# Mutations at the interface of an antibody Fv with a SpoIIAA family protein

Target, a SpoIIAA family protein from Saccharospirillaceae: MAKGDIALKLPERFDFNHYQTFTDDYQKALGNGSVTRLVLDFSTVVYLDSSAIGMINMMYKKAKDANKTVCIRGAKGVAYDLLKLANIQKLIPME

Starting Fv, with heavy (HC) and light (LC) variable domains: VH: EVQLVESGGGVVQPGGSLRLSCAASGFTSSISGIHWVRQAPGKGLEWVSVIIIGYSLTYYADSVKGRFSISRDDSKNSLYLQMNSLRTEDTALYYCAKLTYFYLEDQYDLGTVMDVWGQGTTVTVSS VL: QSVLTQPPSASGTPGQRVTISCSGSSSNIGFVAVNWYQQLPGTAPKLLIYSNNKRSSGVPDRFSGSKSGTSASLAISGLQSEDEADYYCAADVFSGDWVFGGGTKLTVL

The predicted pose of the binder on its target:
């Protein structure tokens, strides 16, 4: 993890059930002056749905407004395929 | 074009078991997933379960968790819904329906629909 | 019981405009796309509207959909007798489950 990065670890089934936790986590990260980049950790994510894509987009918009960047790490399997289908890589680098 | 045909319905007593089949034909390589949806007599549609094909991921409605399970036989382009510990409230017409993704380009968003449905197979649970 | 609420019935006469509502919450309609399904008597459901307002293939343009806040609406203009059917709204996100509204029986008088 580079200096200024904060990792947000996502659950195995990333869906709207995690809306409040995810929102609280990234808002805390965005309010931290030492943070320059949010790292979405997909290493344990097995599935995500349309609500998860919406949550990621909302977070991206707020990060952009706060002059912070975002990346995705560890996406694999169907989670990776769904992120690609939604063209998330056009907004958020997938490393 | 994809076509879906359900079979395996019947009459069983409470506590019994049935295995439903969803046979797919046509351009089946395009199928991303299959839902099961049921409709009790005179009632609305109720989602039951889904399998995400390719990764064998399955999800179930709370009302059927632990009693129903999905399996598949790739050699026959068939999916099965194993229904155990059946209750009278499981009485319904059971449909299989194709999961299809759509992309919302202007919003970088993803959605799903059920765009192909079978004709259904009837399950009656009565003593 | 459905987390998406529809009126149980609606009616109109040929040529009228009828609107069917679908009320949800910020956790479903307020956040994800709404789809609509038509079920003609004795038949399987068929996809009518997807992505809030896009018509499925072969659906006449007298059918339209919209979404505002936590509510969605299906409108049928120029009502015809063959539009008599059950209509369901749906969203594919609620705690990872797929959900249908309770359905609306449309009667053409």
């Amino acid at each position: 993890m580079a200096k200024g990065d904060i990792a947000l670890k996502l659950p195995e089934r990333f869906d709207f059930n995690h809306y409040q936790t995810f929102t609280d986590d990234y808002q805390k990260a965005l309010g931290n002056g030492s943070v320059t980049r949010l790292v979405l950790d997909f290493s344990t994510v097995v599935y995500l749905d349309s609500s998860a894509i919406g949550m990621i987009n909302m977070m991206y918009k707020k990060a952009k407004d706060a002059n912070k960047t975002v990346c995705i790490r560890g996406a694999k399997g169907v989670a990776y395929d769904l992120l690609k289908l939604a063209n998330i890589q056009k907004l958020i680098p997938m490393e | 074009e994809v076509q879906l045909v359900e079979s395996g319905g019947g009459v069983v007593q409470p506590g019994g078991s049935l295995r439903l089949s969803c046979a797919a034909s046509g351009f089946t390589s395009s199928i991303s997933g299959i839902h099961w949806v049921r409709q009790a007599p005179g009632k609305g549609l109720e989602w039951v379960s889904v399998i995400i094909i390719g990764y064998s991921l399955t999800y179930y409605a709370d009302s059927v968790k632990g009693r129903f399970s999905i399996s598949r036989d790739d050699s026959k382009n068939s999916l099965y819904l194993q229904m155990n510990s059946l209750r009278t409230e499981d009485t319904a017409l059971y449909y299989c329906a194709k999961l299809t993704y759509f992309y919302l380009e202007d919003q970088y968003d993803l959605g799903t629909v059920m765009d192909v449905w079978g004709q259904g197979t009837t399950v009656t649970v009565s003593s | 019981q459905s987390v998406l609420t529809q009126p149980p019935s609606a009616s109109g006469t040929p040529g009228q405009r009828v609107t069917i509502s679908c009320s949800g919450s910020s956790s479903n309609i307020g956040f994800v796309a709404v789809n609509w399904y038509q079920q003609l008597p004795g038949t399987a459901p068929k996809l009518l509207i997807y992505s809030n307002n896009k018509r499925s293939s072969g659906v006449p343009d007298r059918f339209s959909g919209s979404k505002s806040g936590t509510s969605a609406s299906l409108a049928i203009s120029g009502l015809q007798s063959e539009d008599e059917a059950d209509y369901y709204c749906a969203a594919d996100v609620f705690s990872g489950d797929w959900v249908f509204g309770g359905g609306t029986k449309l009667t053409v008088l």

Residues are numbered sequentially along each chain, not by an antibody scheme, and those without an HC or LC label belong to the target. All structures and changes in binding were predicted by computation, and none was checked experimentally.

The site combined helical surfaces, including S50 to M58 and V78 to A86, with loops around R13 to N17 and V46 to D49. In the starting model, CDR-H2 lay against Y47 and V78, CDR-H3 covered I53 and L82 to L91, CDR-L1 met F16 and its helical neighbours, and CDR-L3 reached R13, D15, D49 and S50.

## Design 1

LC D92E + D97E raised predicted affinity sharply over the starting design. Both CDR-L3 mutations lengthened an acidic side chain. LC E92 gave up the aspartate's hydrogen bond to S50 and approached the like-charged D49, while LC E97 only grazed R13, formerly a salt-bridge partner.

These local changes did not explain the gain. It may have come from adjustments elsewhere, as HC I31 now packed on L82, HC Y101 hydrogen-bonded to Y47, and LC F94 met D15. This became the best design so far.

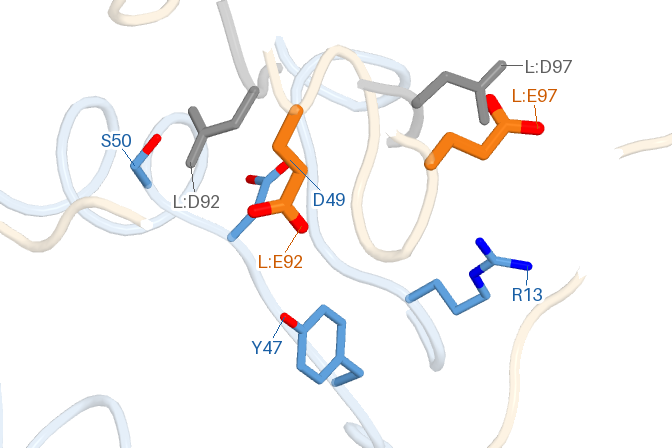
LC D92E + D97E beside R13, Y47, D49 and S50, with old side chains gray, new ones orange and target residues blue. Here and below, any dashes link polar atoms that lie close in one sampled model; only those that persist from model to model count as bonds in the text.

## Design 2

With HC Y108G + D109H and LC E92D, predicted affinity fell steeply. In CDR-H3, HC G108 made a backbone hydrogen bond to N57, but HC H109 found no steady partner. LC D92 recovered its bond to S50, while HC I31 lost L82. Restoring an attractive hydrogen bond was not enough, and the mutations were dropped.

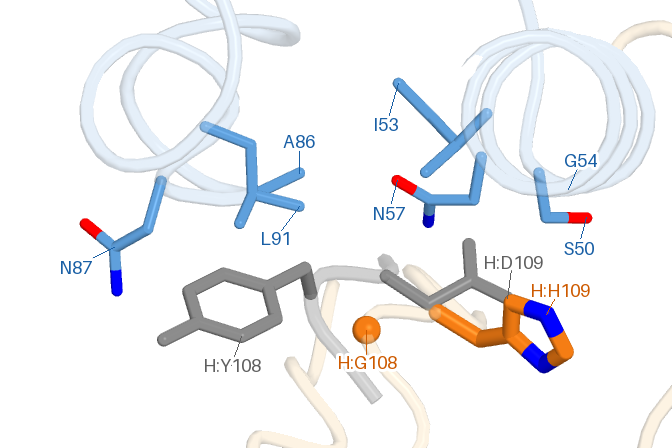
HC Y108G + D109H near I53, N57 and A86.

## Design 3

HC Y59W and LC F31Y + E92H caused a large fall in predicted affinity. HC Y59 had rested on R13 and Y47, and LC F31 on F16, Y19, S51 and M55. A bulkier ring or an added hydroxyl might fit these surfaces poorly, but the variant could not be placed reliably, leaving the cause open.

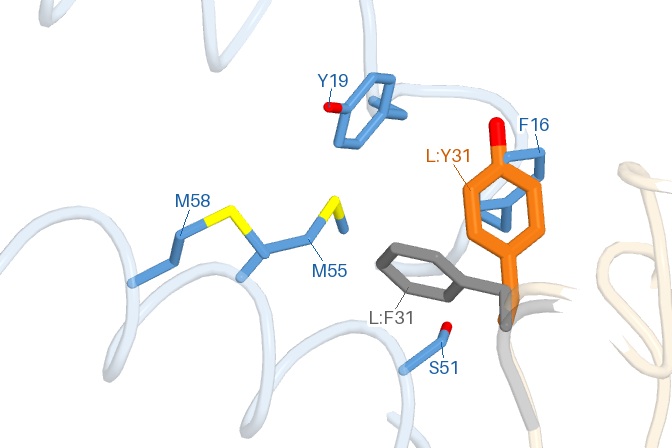
LC F31Y, overlaid on the earlier pose, near F16, Y19, S51 and M55.

## Design 4

Predicted affinity dropped far below the best design so far with HC Y103P + D109V and LC V32M. HC Y103 had packed on A86, whereas the other replaced residues made only glancing contacts. Proline removed the aromatic ring and could have constrained CDR-H3, although no dependable binding geometry emerged to show this.

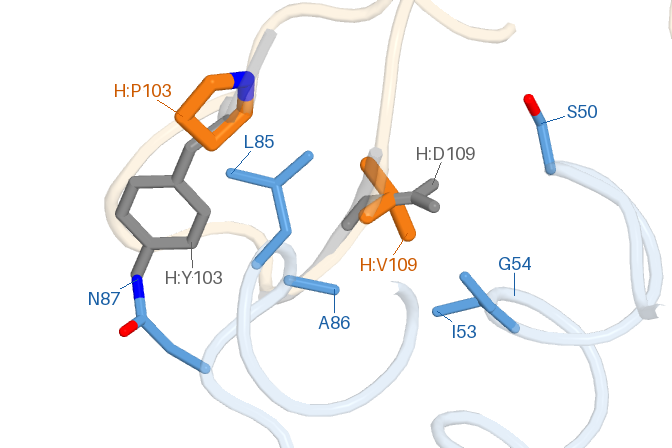
HC D109V + Y103P near I53, L85, A86 and N87.

## Design 5

HC Y103N + D109H and LC E92Y also lowered predicted affinity greatly. The ring against A86 became a small polar amide, and rings replaced the acids near I53 and D49. Lost packing or crowding was plausible, but the modelled arrangement was too uncertain to distinguish them.

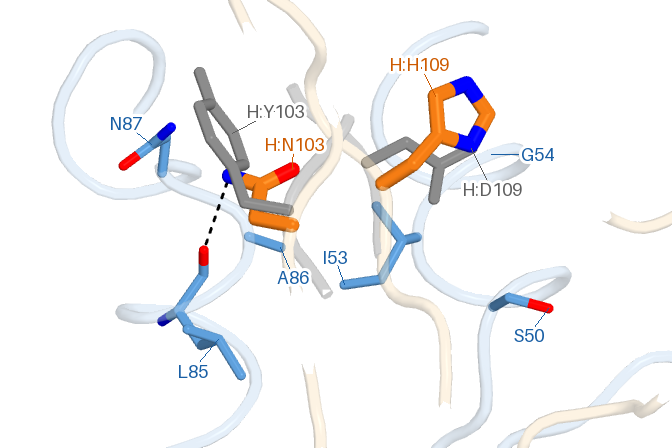
HC D109H + Y103N near S50, I53, A86 and N87.

## Design 6

For HC Y103F + D109G and LC S95A, predicted affinity rose. HC F103 extended its packing from A86 to L85 and N87, and glycine removed a charge beside nonpolar I53 and A86. LC A95 lost the serine's hydrogen bond to D15 but retained backbone bonds to R13, D15 and D49.

Shedding polar groups that are costly to bury may have helped, though no mutation could be credited alone. All three were carried forward.

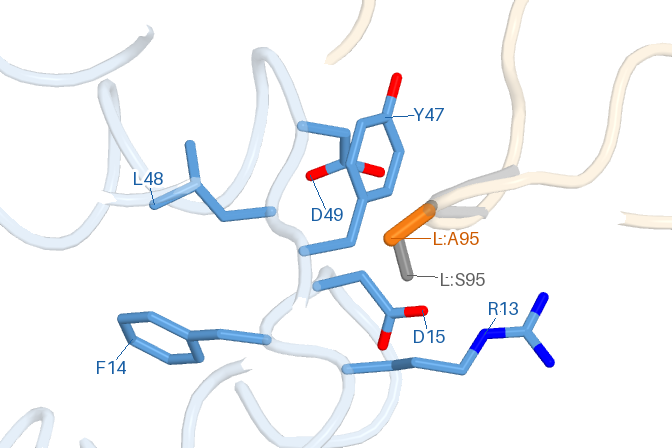
LC S95A among R13, D15, Y47, L48 and D49.

## Design 7

HC G33S + D106S + V113I and LC G30E brought a rise in predicted affinity. None of these positions had touched the target steadily, and afterwards only LC E30 brushed M58. Elsewhere, HC I31 and HC Y55 gained packing on D81, and HC Q107 a backbone bond to N57, while HC Y101 lost L85. The effect was probably indirect, perhaps through loop shape. This became the best design so far.

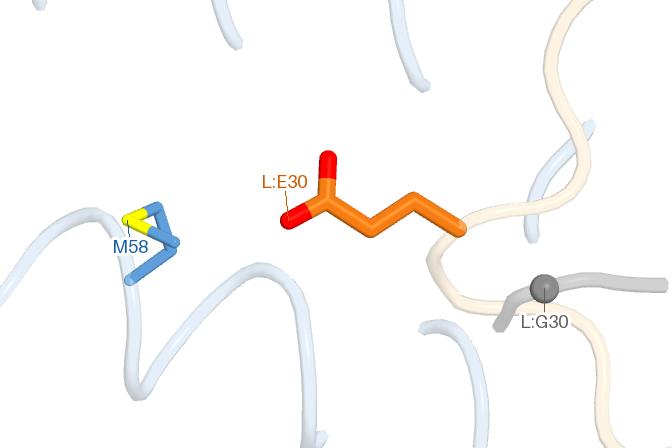
LC G30E beside M58.

## Design 8

A large fall in predicted affinity followed HC I31M + Y59D + L110E and LC N28L. HC M31 reached V78, L82 and L85, HC D59 traded aromatic packing for a salt bridge to R13, and LC L28 stayed on F16. However, HC E110 lost the leucine's contacts with I53, L82 and L85, and the pose shifted. Offering a charge to this hydrophobic patch was a likely liability.

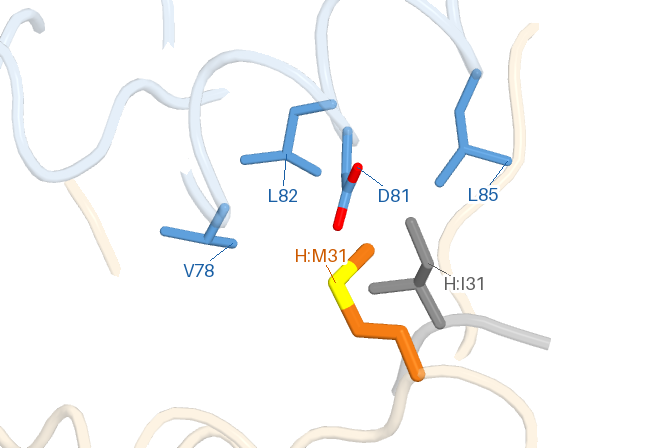
HC I31M near V78, D81, L82 and L85.

## Design 9

HC Y55K and LC F94K left predicted affinity essentially unchanged. In CDR-H2, the lysine kept contact with V78 but lost G77 and the hydrogen bond to D81. LC K94 moved from N17 to the like-charged R13. Both aromatic rings thus appeared replaceable, though the mutations were not kept.

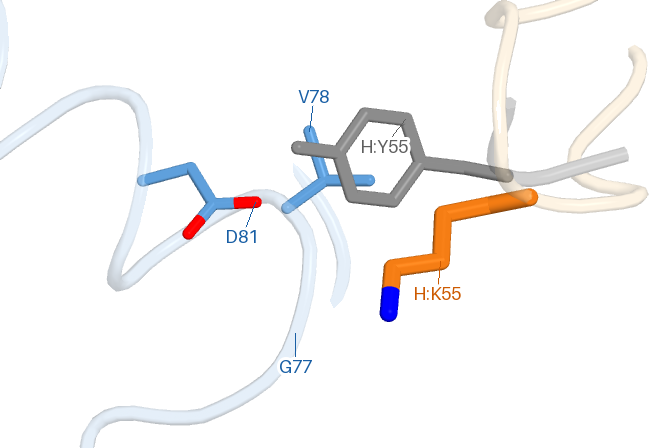
HC Y55K near G77, V78 and D81.

## Design 10

Predicted affinity fell markedly with HC I31N + I52Y + F103L and LC V32N. HC Y52 added a hydrogen bond to Y47, and HC L103 still packed on A86 and N87. However, HC N31 exchanged D81 and L82 for L85, LC N32 left F16, and CDR-H3 lost its backbone bonds to N57. Making these hydrophobic contacts polar may have outweighed the new bonds.

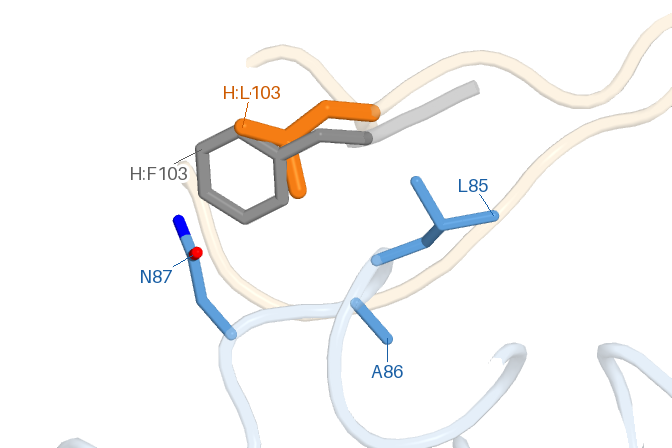
HC F103L near L85, A86 and N87.

## Design 11

HC G109R + L110G lowered predicted affinity substantially. The arginine merely skimmed G54, and HC G110 retained only a faint contact with S50. As in design 8, the leucine's packing on I53, L82 and L85 disappeared, suggesting that it served as an anchor. The bulky new charge may also have contributed.

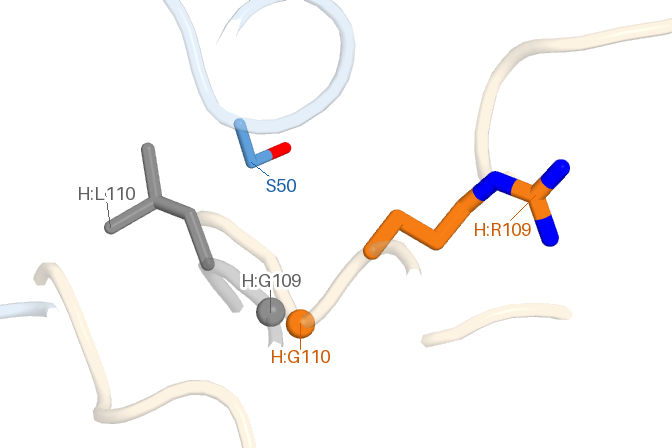
HC L110G + G109R near S50, with the earlier binder overlaid on the new pose.

## Design 12

HC Y101V and LC N28S + A95P produced a steep fall in predicted affinity. HC V101 touched L82 and L85 but lost both packing and hydrogen bonding with Y47. LC S28 remained on F16. LC P95 kept its packing but lost the backbone bond to D15, consistent with proline's lack of an amide hydrogen. Either loss could have mattered.

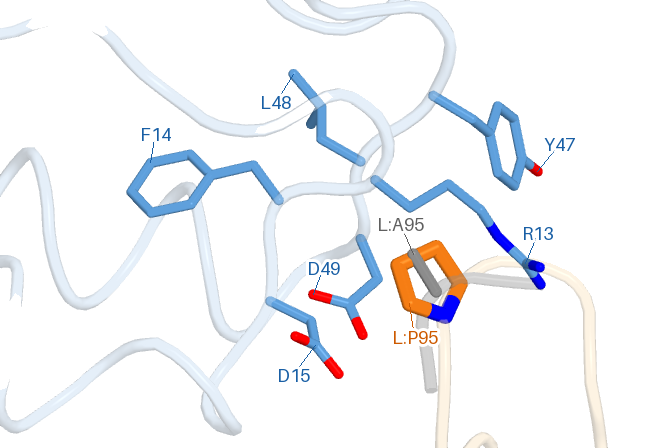
LC A95P among R13, D15, Y47, L48 and D49.

## Design 13

Predicted affinity held steady with HC Y108N and LC E97D, and neither was adopted. HC N108 preserved the backbone bond to N57 while giving up N87, K90 and L91, so that packing seemed dispensable. LC E97 had regained its salt bridge to R13 in the best design so far, and aspartate made it too.

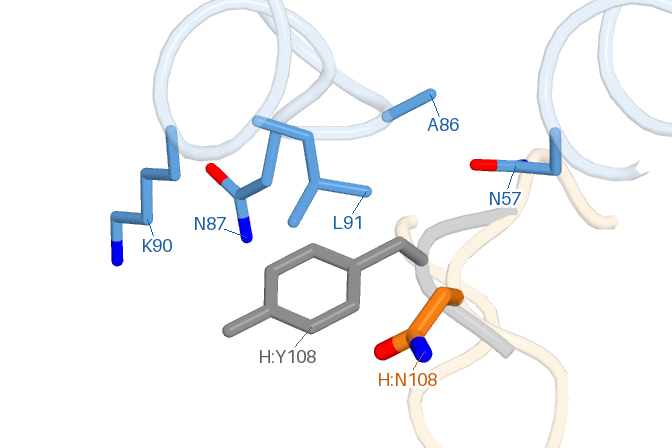
HC Y108N near N57, N87, K90 and L91.

## Design 14

With HC Y55V + Y101W and LC G96F + E97Y, predicted affinity fell heavily. The mutations removed the groups bonding to D81, Y47 and R13, and introduced larger rings near Y47. Crowding was conceivable, but without a trustworthy model of the complex, no cause could be assigned.

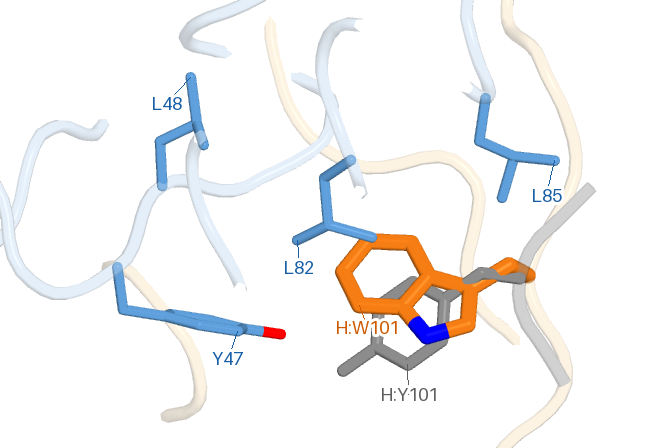
HC Y101W, overlaid on the earlier pose, near Y47, L48, L82 and L85.

## Design 15

HC L57I + Y108N and LC V93A made no appreciable difference to predicted affinity. HC I57 kept V46 and swapped Y47 for V78. HC N108 turned toward I53 and G54 and bonded to the backbone of S50. LC A93 retained the backbone bond to N17, which needs no particular side chain. The mutations were not retained.

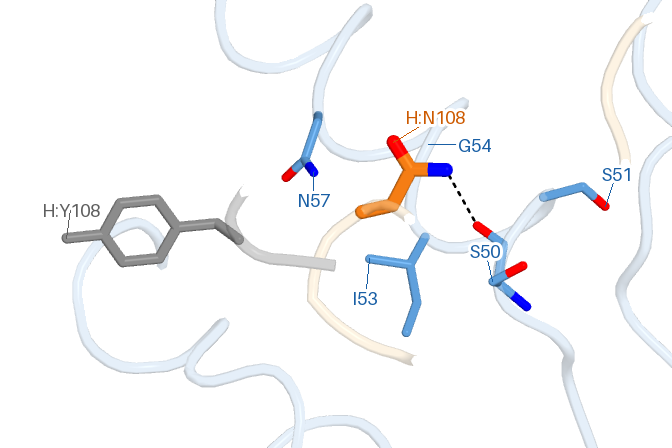
HC Y108N near S50, I53 and G54, with the earlier binder overlaid on the new pose.

## Design 16

Predicted affinity stayed level for HC L57I + Y108N + G109S and LC A33L. HC I57 again contacted V46 and V78, HC N108 kept the backbone bond to N57, and HC S109 touched its surroundings only lightly. LC L33 gained packing on S50, but LC V32 lost F16. These exchanges may have balanced, and the best design so far stood.

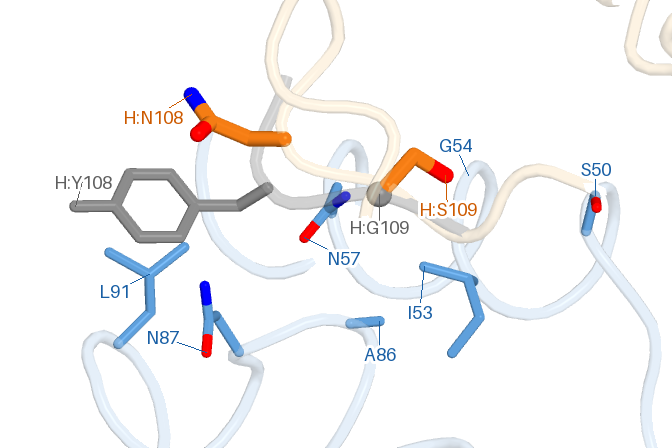
HC Y108N + G109S near S50, I53, N57 and A86.

## What the predictions favored

Design 7 was the best overall, with a confidently modelled interface and predicted affinity far above the start. It carried HC G33S + Y103F + D106S + D109G + V113I and LC G30E + D92E + S95A + D97E.

Final sequence: VH: EVQLVESGGGVVQPGGSLRLSCAASGFTSSISSIHWVRQAPGKGLEWVSVIIIGYSLTYYADSVKGRFSISRDDSKNSLYLQMNSLRTEDTALYYCAKLTYFFLESQYGLGTIMDVWGQGTTVTVSS VL: QSVLTQPPSASGTPGQRVTISCSGSSSNIEFVAVNWYQQLPGTAPKLLIYSNNKRSSGVPDRFSGSKSGTSASLAISGLQSEDEADYYCAAEVFAGEWVFGGGTKLTVL

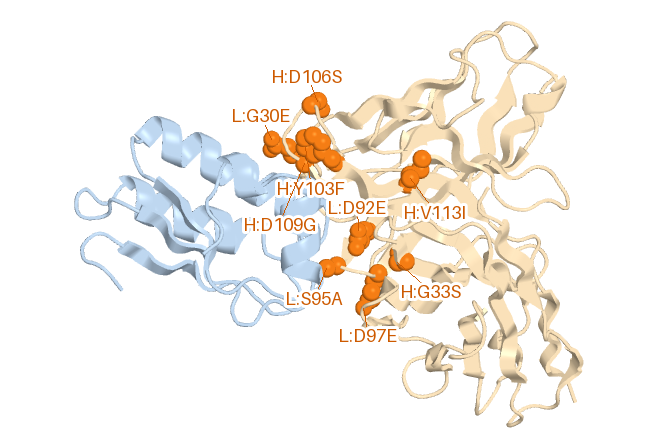
The final complex, with the target pale blue, the binder pale orange and mutated side chains as orange spheres.

Because mutations always came in groups, individual preferences remained inferences. The predictions favored hydrophobic coverage of the helices: leucine at HC 110 against I53, L82 and L85, isoleucine at HC 31 against L82, and phenylalanines at HC 103 beside A86 and at LC 31 over F16 and M55. Along the loops, they favored tyrosines at HC 59 and HC 101 against Y47, alanine at LC 95 with its backbone free to bond, and an acid at LC 97 for R13. Glutamate at LC 92 was preferred despite nearby D49, and HC 109 did best small and neutral.

HC 55, HC 57, HC 108, LC 93 and LC 94 tolerated some substitution. The changes to avoid, on these predictions, were charge or a missing side chain at HC 110, bulk at HC 109, proline at HC 103 or LC 95, and polar replacements for the hydrophobic residues facing L82 and A86.